# Side-chain recognition at a helix and strand edge of dTTP/UTP pyrophosphatase

An exposed strand edge offers backbone hydrogen bonds, but a partner that pairs with it must also accommodate the surrounding side chains. At this site on dTTP/UTP pyrophosphatase from Gammaproteobacteria, a strand lay beside a helix and a loop, with aromatic, aliphatic and charged groups close together. The chemical problem was to cover the nonpolar surfaces without leaving polar groups deprived of both water and a partner.

Target sequence: MRAALYLNSESSRRQALLGQLGVAFVPISAAIDETWNGFETPAYYVERLALEKAQAGWRSIAQRDPLPVLGADTAVVLEGTILGKPSGPSDAVNMLAALSGRHHDVYTAVALVEPSSASHRSRVNVTRVTLRAIAAWERQAYVATGEPFGKAGAYAIQGLAAAFIEGIEGSYSGVMGLPLYETAELLRAAGIEILAAAPHAFATKF

Starting sequence of the 80-residue minibinder: MRLSREDLEEFARRFREYLEANGLPEDPETLRRARDEFYAGFQREKLGLIGSYDPEEDLDDPEARRILAERFGVDLEDLE

Folding the sequences together gives this model.
């Protein structure tokens, strides 16, 4: 099977999510400087990083294989402040305490760079996540599972933290790290069809 | 929903601070694009808007356009 695009991401969650769309892709790894550039809004920051990741990936393969390259970035935002990945167990507990009993917004950007030029398209999804009050012993126990590490905001919506999430307004896949609606729209605009060759007449139940 | 005049003045201040910290783009088109994308994110943050958006959101509000021109010295209409 011939790949339709590259994904510049080492995130197993983003790879699994893109795989959900049924398109053939190859994951690649071209690093960028993810430093927050001072005074950026959360939306501007995630869009910039998603684009820079797509561009870095594109530069790494442009001479070999002119396919589109997808990049993505996610930020957990509480009252205008970006919460990164926890630096250790105490930091994870403090992040969970800050998020407990209130809502926060998750910004995820996706960017697609065209195979023959530096032109690009991007989309941003903002999803509001509401956490119930999380008792101090629950925060300690959750951090002890190890699930918070490597996750912006110290939680994974697809894991044990689902037990703390009262609800969301937006995109579940966006909170996980790759908003599938926005991704499918970018792919469609680039001529990549996700439902191609599906036998519609037999889609079903009896 | 629209941003208040006070909100637009806050935008102008934050974007100016961003440019001072990160450098002014050399060409007007790059500056205009950066401003429009920064504005789209700012607008959604201030209005609490949820969901999908395109960062290249159009600036059709004449009052917003006037304030942005005054604060940055660049009228979007003059760059076309």
């Amino acid at each position: 099977m011939r790949a339709a695009l590259y994904l510049n991401s080492e995130s197993s969650r983003r790879q699994a999510l893109l795989g959900q769309l049924g398109v053939a892709f190859v994951p690649i790894s071209a690093a960028i400087d993810e430093t927050w550039n001072g005074f950026e809004t959360p939306a501007y920051y995630v869009e910039r990083l998603a684009l820079e990741k797509a561009q870095a990936g594109w530069r790494s393969i442009a001479q070999r294989d002119p396919l589109p390259v997808l990049g993505a970035d996610t930020a957990v935002v509480l009252e205008g402040t970006i919460l990164g990945k926890p630096s250790g167990p105490s930091d994870a507990v403090n992040m969970l305490a800050a998020l407990s009993g209130r809502h926060h917004d998750v910004y995820t950007a996706v960017a697609l760079v065209e195979p023959s030029s530096a032109s690009h398209r991007s989309r941003v999804n903002v999803t509001r996540v509401t956490l119930r009050a999380i008792a101090a012993w629950e925060r300690q126990a959750y951090v002890a599972t190890g699930e918070p590490f490597g996750k912006a905001g110290a939680y994974a919506i697809q894991g044990l933290a689902a037990a703390f999430i009262e609800g969301i307004e937006g995109s579940y896949s966006g909170v996980m790290g790759l908003p599938l609606y926005e991704t499918a729209e970018l792919l469609r605009a680039a001529g990549i069809e996700i439902l191609a060759a599906a036998p519609h007449a037999f889609a079903t139940k009896f | 929903m629209r941003l208040s005049r006070e909100d637009l003045e806050e935008f102008a201040r934050r974007f100016r601070e961003y440019l001072e910290a990160n450098g002014l783009p050399e060409d007007p088109e790059t500056l205009r694009r950066a401003r429009d994308e920064f504005y789209a994110g700012f607008q959604r943050e201030k209005l609490g808007l949820i969901g999908s958006y395109d960062p290249e959101e159009d600036l059709d509000d004449p009052e917003a356009r006037r304030i942005l021109a005054e604060r940055f010295g660049v009228d979007l209409e003059d760059l076309e």

All structures and binding outcomes described here came from computation, and none was measured. Each step compared a variant with the parent sequence, meaning the highest-ranked design up to that point.

## Step 1: I50Y

The binder replacement I50Y scored below the starting sequence and was dropped. I50 sat in a loop, against target V126, R128 and E169, whereas the tyrosine variant could not be placed reliably. A broad ring may have fitted this spot less well than a compact, branched side chain.

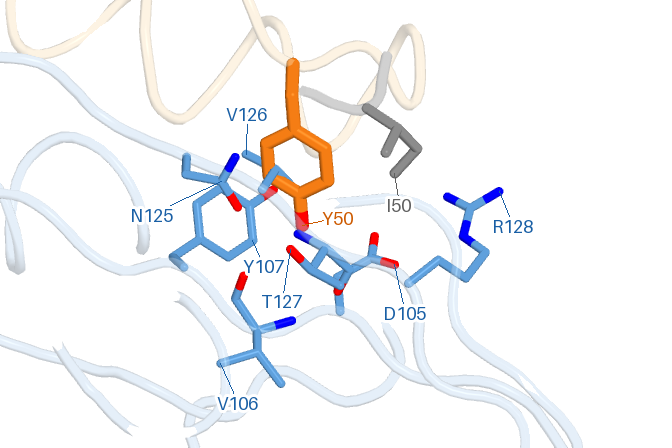
I50Y laid onto the parent's pose near target V126 and R128, with the old side chain gray, the new one orange and target residues blue. Here and below, any dashes link polar atoms that lie close in one sampled model; a bond that most other predictions lack is treated as absent in the text.

## Step 2: I50R

Predicted affinity also decreased with I50R, so isoleucine stayed. No dependable binding geometry emerged to show what became of its contacts. Arginine could in principle pair with target E169, but it would also bring positive charge near target R128.

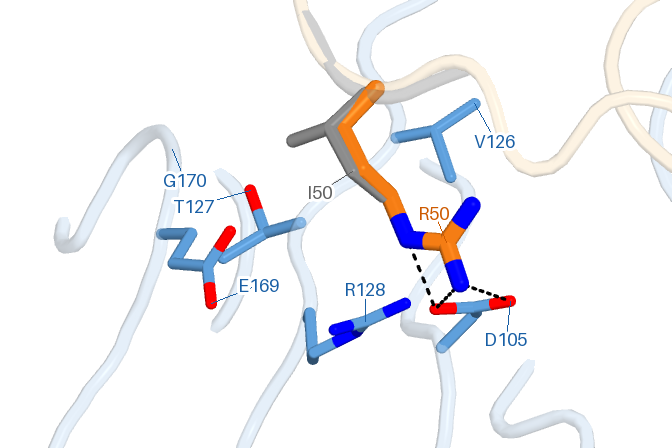
I50R with target V126, R128 and E169.

## Step 3: E17R

E17R, in the binder's first helix, was predicted to be helpful and entered the parent sequence. Both glutamate and arginine rested against target F39. The difference appeared at binder R14, which gained hydrogen bonds to the backbone of target F39 and E40, along with packing against T41. The benefit may therefore have come from better seating of the helix on this target loop.

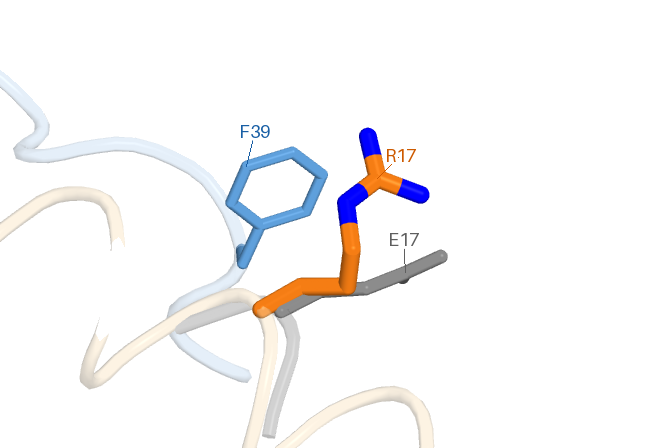
E17R beside target F39.

## Step 4: F38L, I50Q and G51Y

Together, F38L, I50Q and G51Y scored far below the parent sequence and were discarded. Binder F38, in the second helix, had lain against target F39, E40, T41 and Y44, while binder I50 and G51 met target V126 through side chain and backbone, respectively. The variant had no well-defined placement. Reduced nonpolar packing and crowding at the strand were both plausible, but their effects could not be separated.

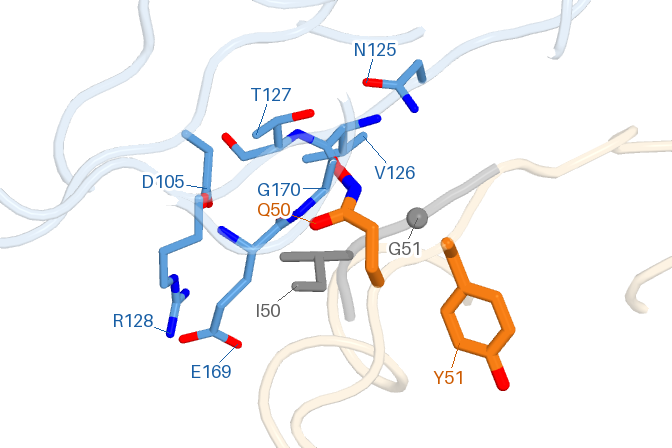
I50Q and G51Y near target V126, R128 and E169.

## Step 5: E37R, G41E and L59Y

Combining E37R, G41E and L59Y decreased predicted affinity sharply, and the parent sequence stood. In the binder's second helix, E37 had touched target Y44 near E47, and G41 had grazed target T41 and A43. Binder loop residue L59 had no consistent partner. Without a reliable model of the new complex, the loss could not be assigned to any one replacement.

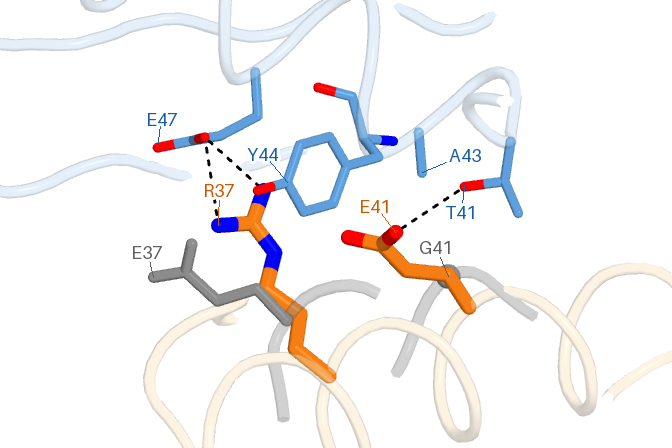
G41E and E37R with target T41, A43, Y44 and E47.

## Step 6: R44I

Predicted affinity increased with R44I, which was carried forward. Arginine at this position in the binder's second helix had made no lasting contact, whereas isoleucine settled against target Y107. Covering an aromatic surface with a branched hydrocarbon probably supplied the gain, even though binder Y53 lost its packing against target V124.

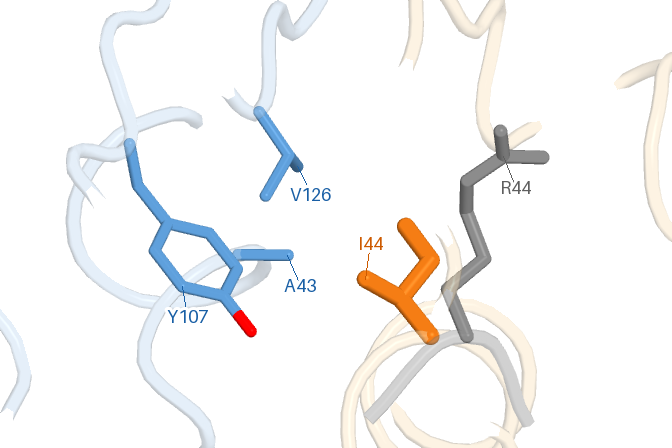
R44I with target A43, Y107 and V126.

## Step 7: R17E, I50Y and P55F

The set R17E, I50Y and P55F was predicted to be very harmful and was not kept. It altered the binder residues facing target F39, V126 and, in the case of loop residue P55, target E47 and V124. The resulting binding mode was uncertain. Earlier steps had disfavored both E17 and Y50 in the binder, so the separate cost of losing proline remained unknown.

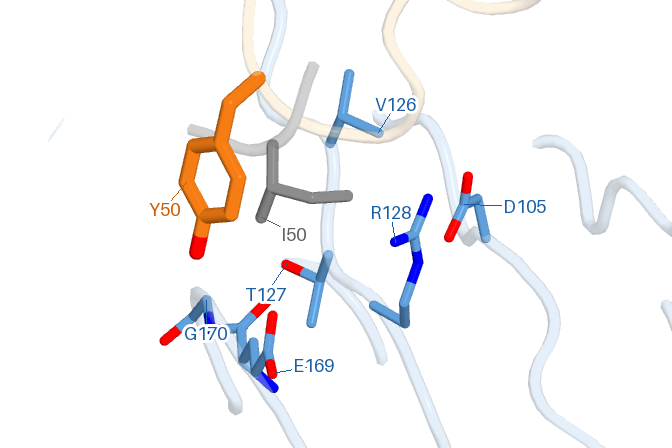
I50Y laid onto the parent's pose beside target V126, R128 and E169.

## Step 8: R17E, Y18F and I50P

A variant carrying R17E, Y18F and I50P scored far below the parent sequence and was set aside. Binder R17 and Y18 had covered target F39, E40 and Y44 between them, but no convincing complex was obtained after the change. Proline at binder position 50 may have distorted the approach to the adjoining strand, although this step did not isolate it.

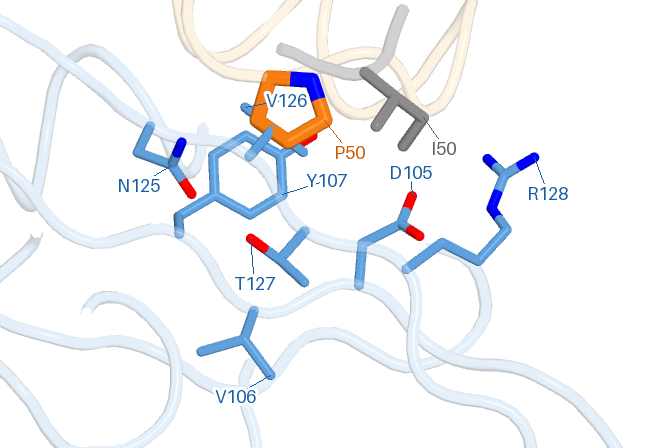
I50P superimposed on the parent's pose near target V126, T127 and R128.

## Step 9: Y18F, E37R and I50V

With Y18F, E37R and I50V, predicted affinity increased, and all three joined the parent sequence. Binder F18 retained contact with target E40 and Y44 and also reached F39. Binder V50 kept the same partners as isoleucine. Binder R37 still lay against target Y44, but formed a salt bridge with target E47 where like charges had previously been neighbors.

The charge reversal offered an attractive explanation, though it was never tested alone. Y18F and E37R had each appeared in an unfavorable combination, which showed how little a group's result could say about its members.

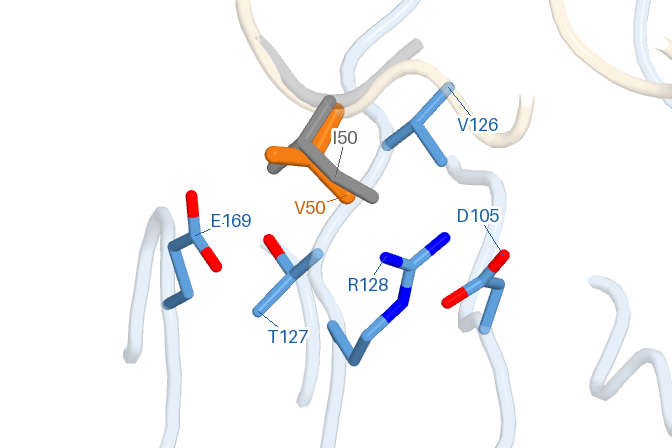
I50V against target V126, R128 and E169.

## Step 10: Y53E

Y53E caused a large decrease in predicted affinity and was rejected. In the binder's strand, Y53 had paired its backbone with target V124 and laid its side chain on target V126. The glutamate variant lacked a trustworthy placement. A carboxylate was probably a poor substitute for a ring over these valines, which could not compensate it for lost water.

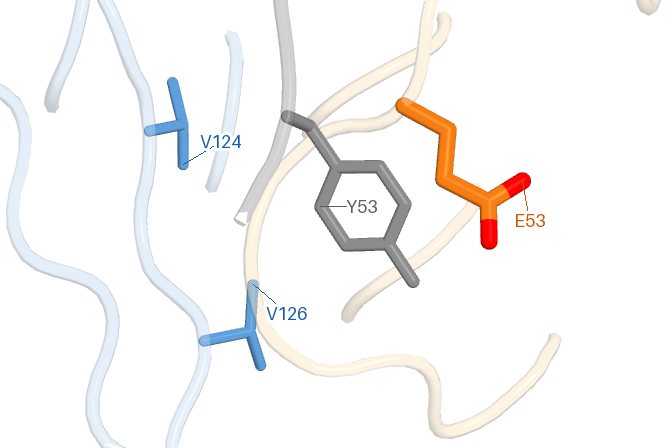
Y53E laid onto the parent's pose with target V124 and V126.

## Step 11: V50R

The V50R variant scored below the parent sequence, so valine remained. Arginine formed a salt bridge with target E169, but gave up packing on target V126 and lay against the like-charged R128. The backbone of binder G48 also lost its hydrogen bond to target R128. The new ion pair apparently did not repay these costs, in keeping with the result for I50R.

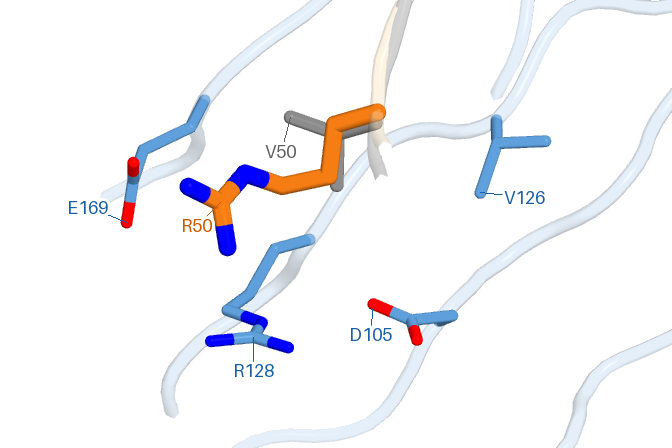
V50R among target D105, V126, R128 and E169.

## Step 12: Y53H

Y53H was predicted to be strongly harmful, and tyrosine was retained. The variant could not be positioned with confidence, leaving the fate of its contacts with target V124 and V126 unclear. Histidine is aromatic but smaller and more polar than tyrosine. Taken with Y53E, this suggested that the position needed a broad, largely nonpolar surface.

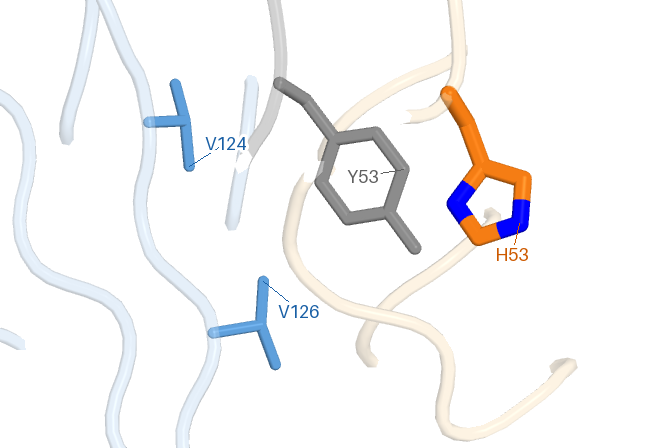
Y53H overlaid on the parent's pose beside target V124 and V126.

## Step 13: G51M

Predicted affinity decreased steeply with G51M, which was not adopted. The backbone hydrogen bond to target V126 survived, but binder V50 and Y53 both lost their packing on that residue. Binder Y53 instead met target V124, and binder D54 met target R123. Glycine's lack of a side chain may have left room for its neighbors to close around target V126.

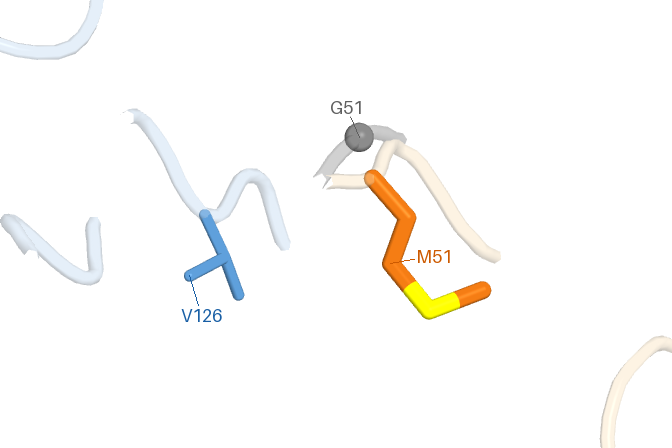
G51M beside target V126.

## Step 14: G41E

On its own, G41E scored below the parent sequence and was dropped. Glycine had only brushed target T41 and A43, while glutamate hydrogen-bonded to T41 and pressed against T41, A43 and Y44. Binder E45 gained contact with target P42, and binder F38 lost contact with target E40. The added contacts did not explain the decline, though crowding or partial burial of the charge may have outweighed them.

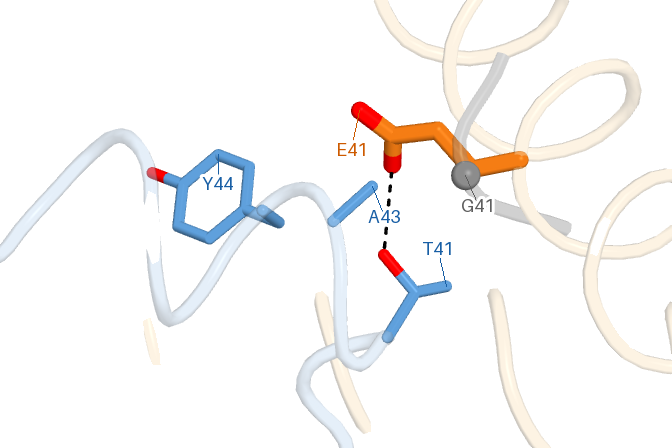
G41E with target T41, A43 and Y44.

## Step 15: S52N

The strand replacement S52N was predicted to be harmful, leaving the parent sequence unchanged. Serine had hydrogen-bonded to target E182. Asparagine touched target Y181 and E182 without making that bond, and binder F38 again lost contact with target E40. The short hydroxyl side chain probably matched the position of the E182 carboxylate better than the longer amide did.

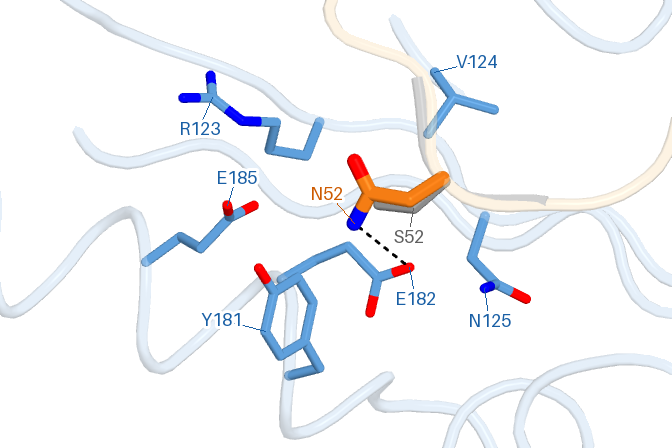
S52N near target R123, Y181 and E182.

## Step 16: P55E

P55E scored far below the parent sequence and was discarded. Proline had rested on target E47 and V124, and the variant yielded no reliable bound arrangement. Glutamate may have both loosened the binder loop and brought a repelling charge toward target E47.

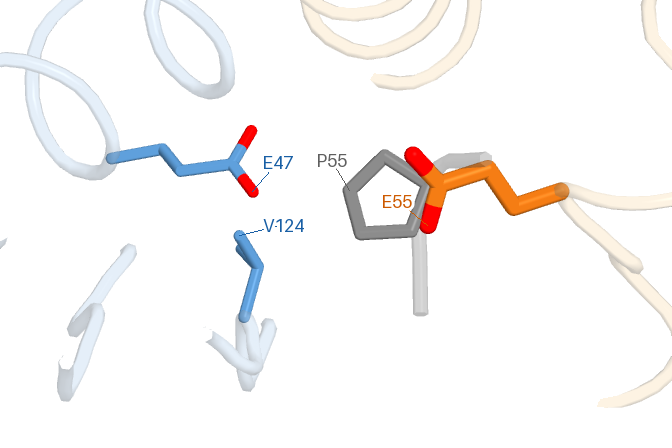
P55E laid onto the parent's pose with target E47 and V124.

## Step 17: A34Y

A34Y, in the binder's second helix, scored above the parent sequence and was kept. Like alanine, tyrosine made only glancing contact with target Y44, so local packing did not explain the gain. Elsewhere, binder F38 lost contact with target E40, while binder R14 recovered the interactions with target F39, E40 and T41 seen in step 3. An indirect effect on the seating of the helices was possible.

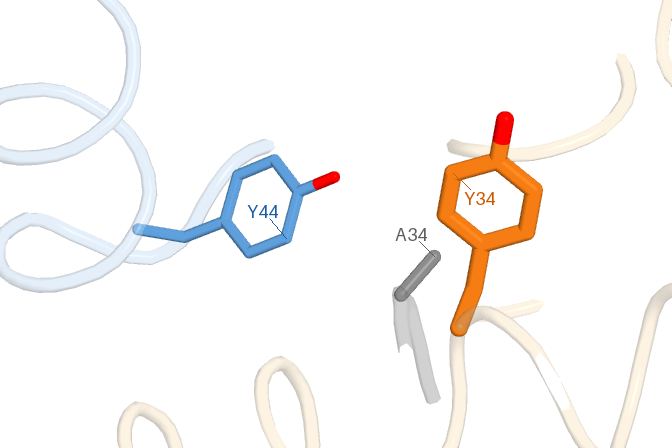
A34Y beside target Y44.

## Step 18: R37V, E45I and L49I

Introducing R37V, E45I and L49I greatly decreased predicted affinity, and none was retained. Binder R37 had lain on target Y44 and paired with E47, binder E45 had touched target P42, and binder L49 had skimmed target V126 and R128. The variant's binding geometry was unresolved. Valine could not preserve the salt bridge, a likely cost, but the other replacements may have contributed.

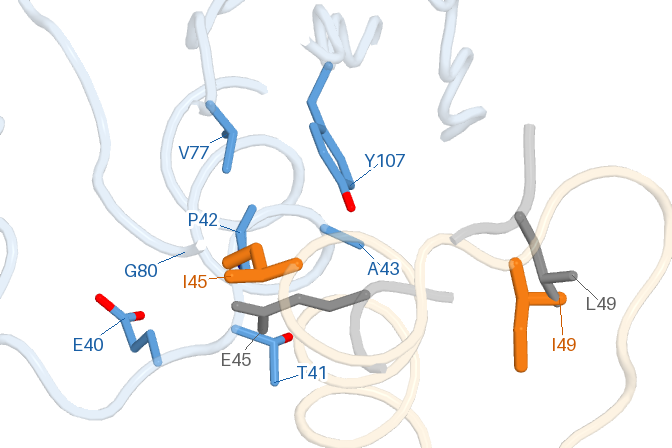
E45I and L49I laid onto the parent's pose, with target residues including P42, A43 and Y107.

## The design with E17R, Y18F, A34Y, E37R, R44I and I50V

The variant from step 17 ranked highest overall. It scored far above the starting sequence, and its interface was predicted with confidence.

Final sequence: MRLSREDLEEFARRFRRFLEANGLPEDPETLRRYRDRFYAGFQIEKLGLVGSYDPEEDLDDPEARRILAERFGVDLEDLE

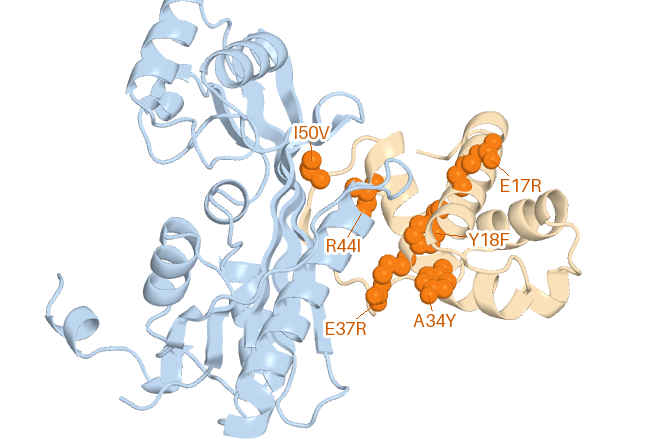
The final complex, with the target pale blue, the binder pale orange and side chains that differ from the start as orange spheres.

## What this target asked of a binder

At the strand edge, the predictions favored backbone pairing of binder G51 and Y53 with target V126 and V124, supported by a hydrogen bond from binder G48 to target R128. The preferred binder side chains were a compact aliphatic group at 50, none at 51, serine at 52 to bond with target E182, and tyrosine at 53 to cover target V126. Proline was favored at binder position 55, beside target E47.

On the binder's helices, the favored design placed aromatic rings at 18 and 38 against target Y44, and isoleucine at 44 against target Y107. Binder arginines had distinct roles: R14 bonded to the target loop backbone, R17 lay on target F39, and R37 paired with target E47. Tyrosine was preferred to alanine at binder position 34 without a clear contact of its own, and F18, R37 and V50 were supported only as a group.

The predictions disfavored tyrosine or arginine at binder position 50, methionine at 51, asparagine at 52, smaller polar residues at 53, and glutamate at 41 or 55. A new salt bridge or hydrogen bond was not enough to increase predicted affinity, as V50R and G41E showed, and each had to be weighed against the packing and charges around it.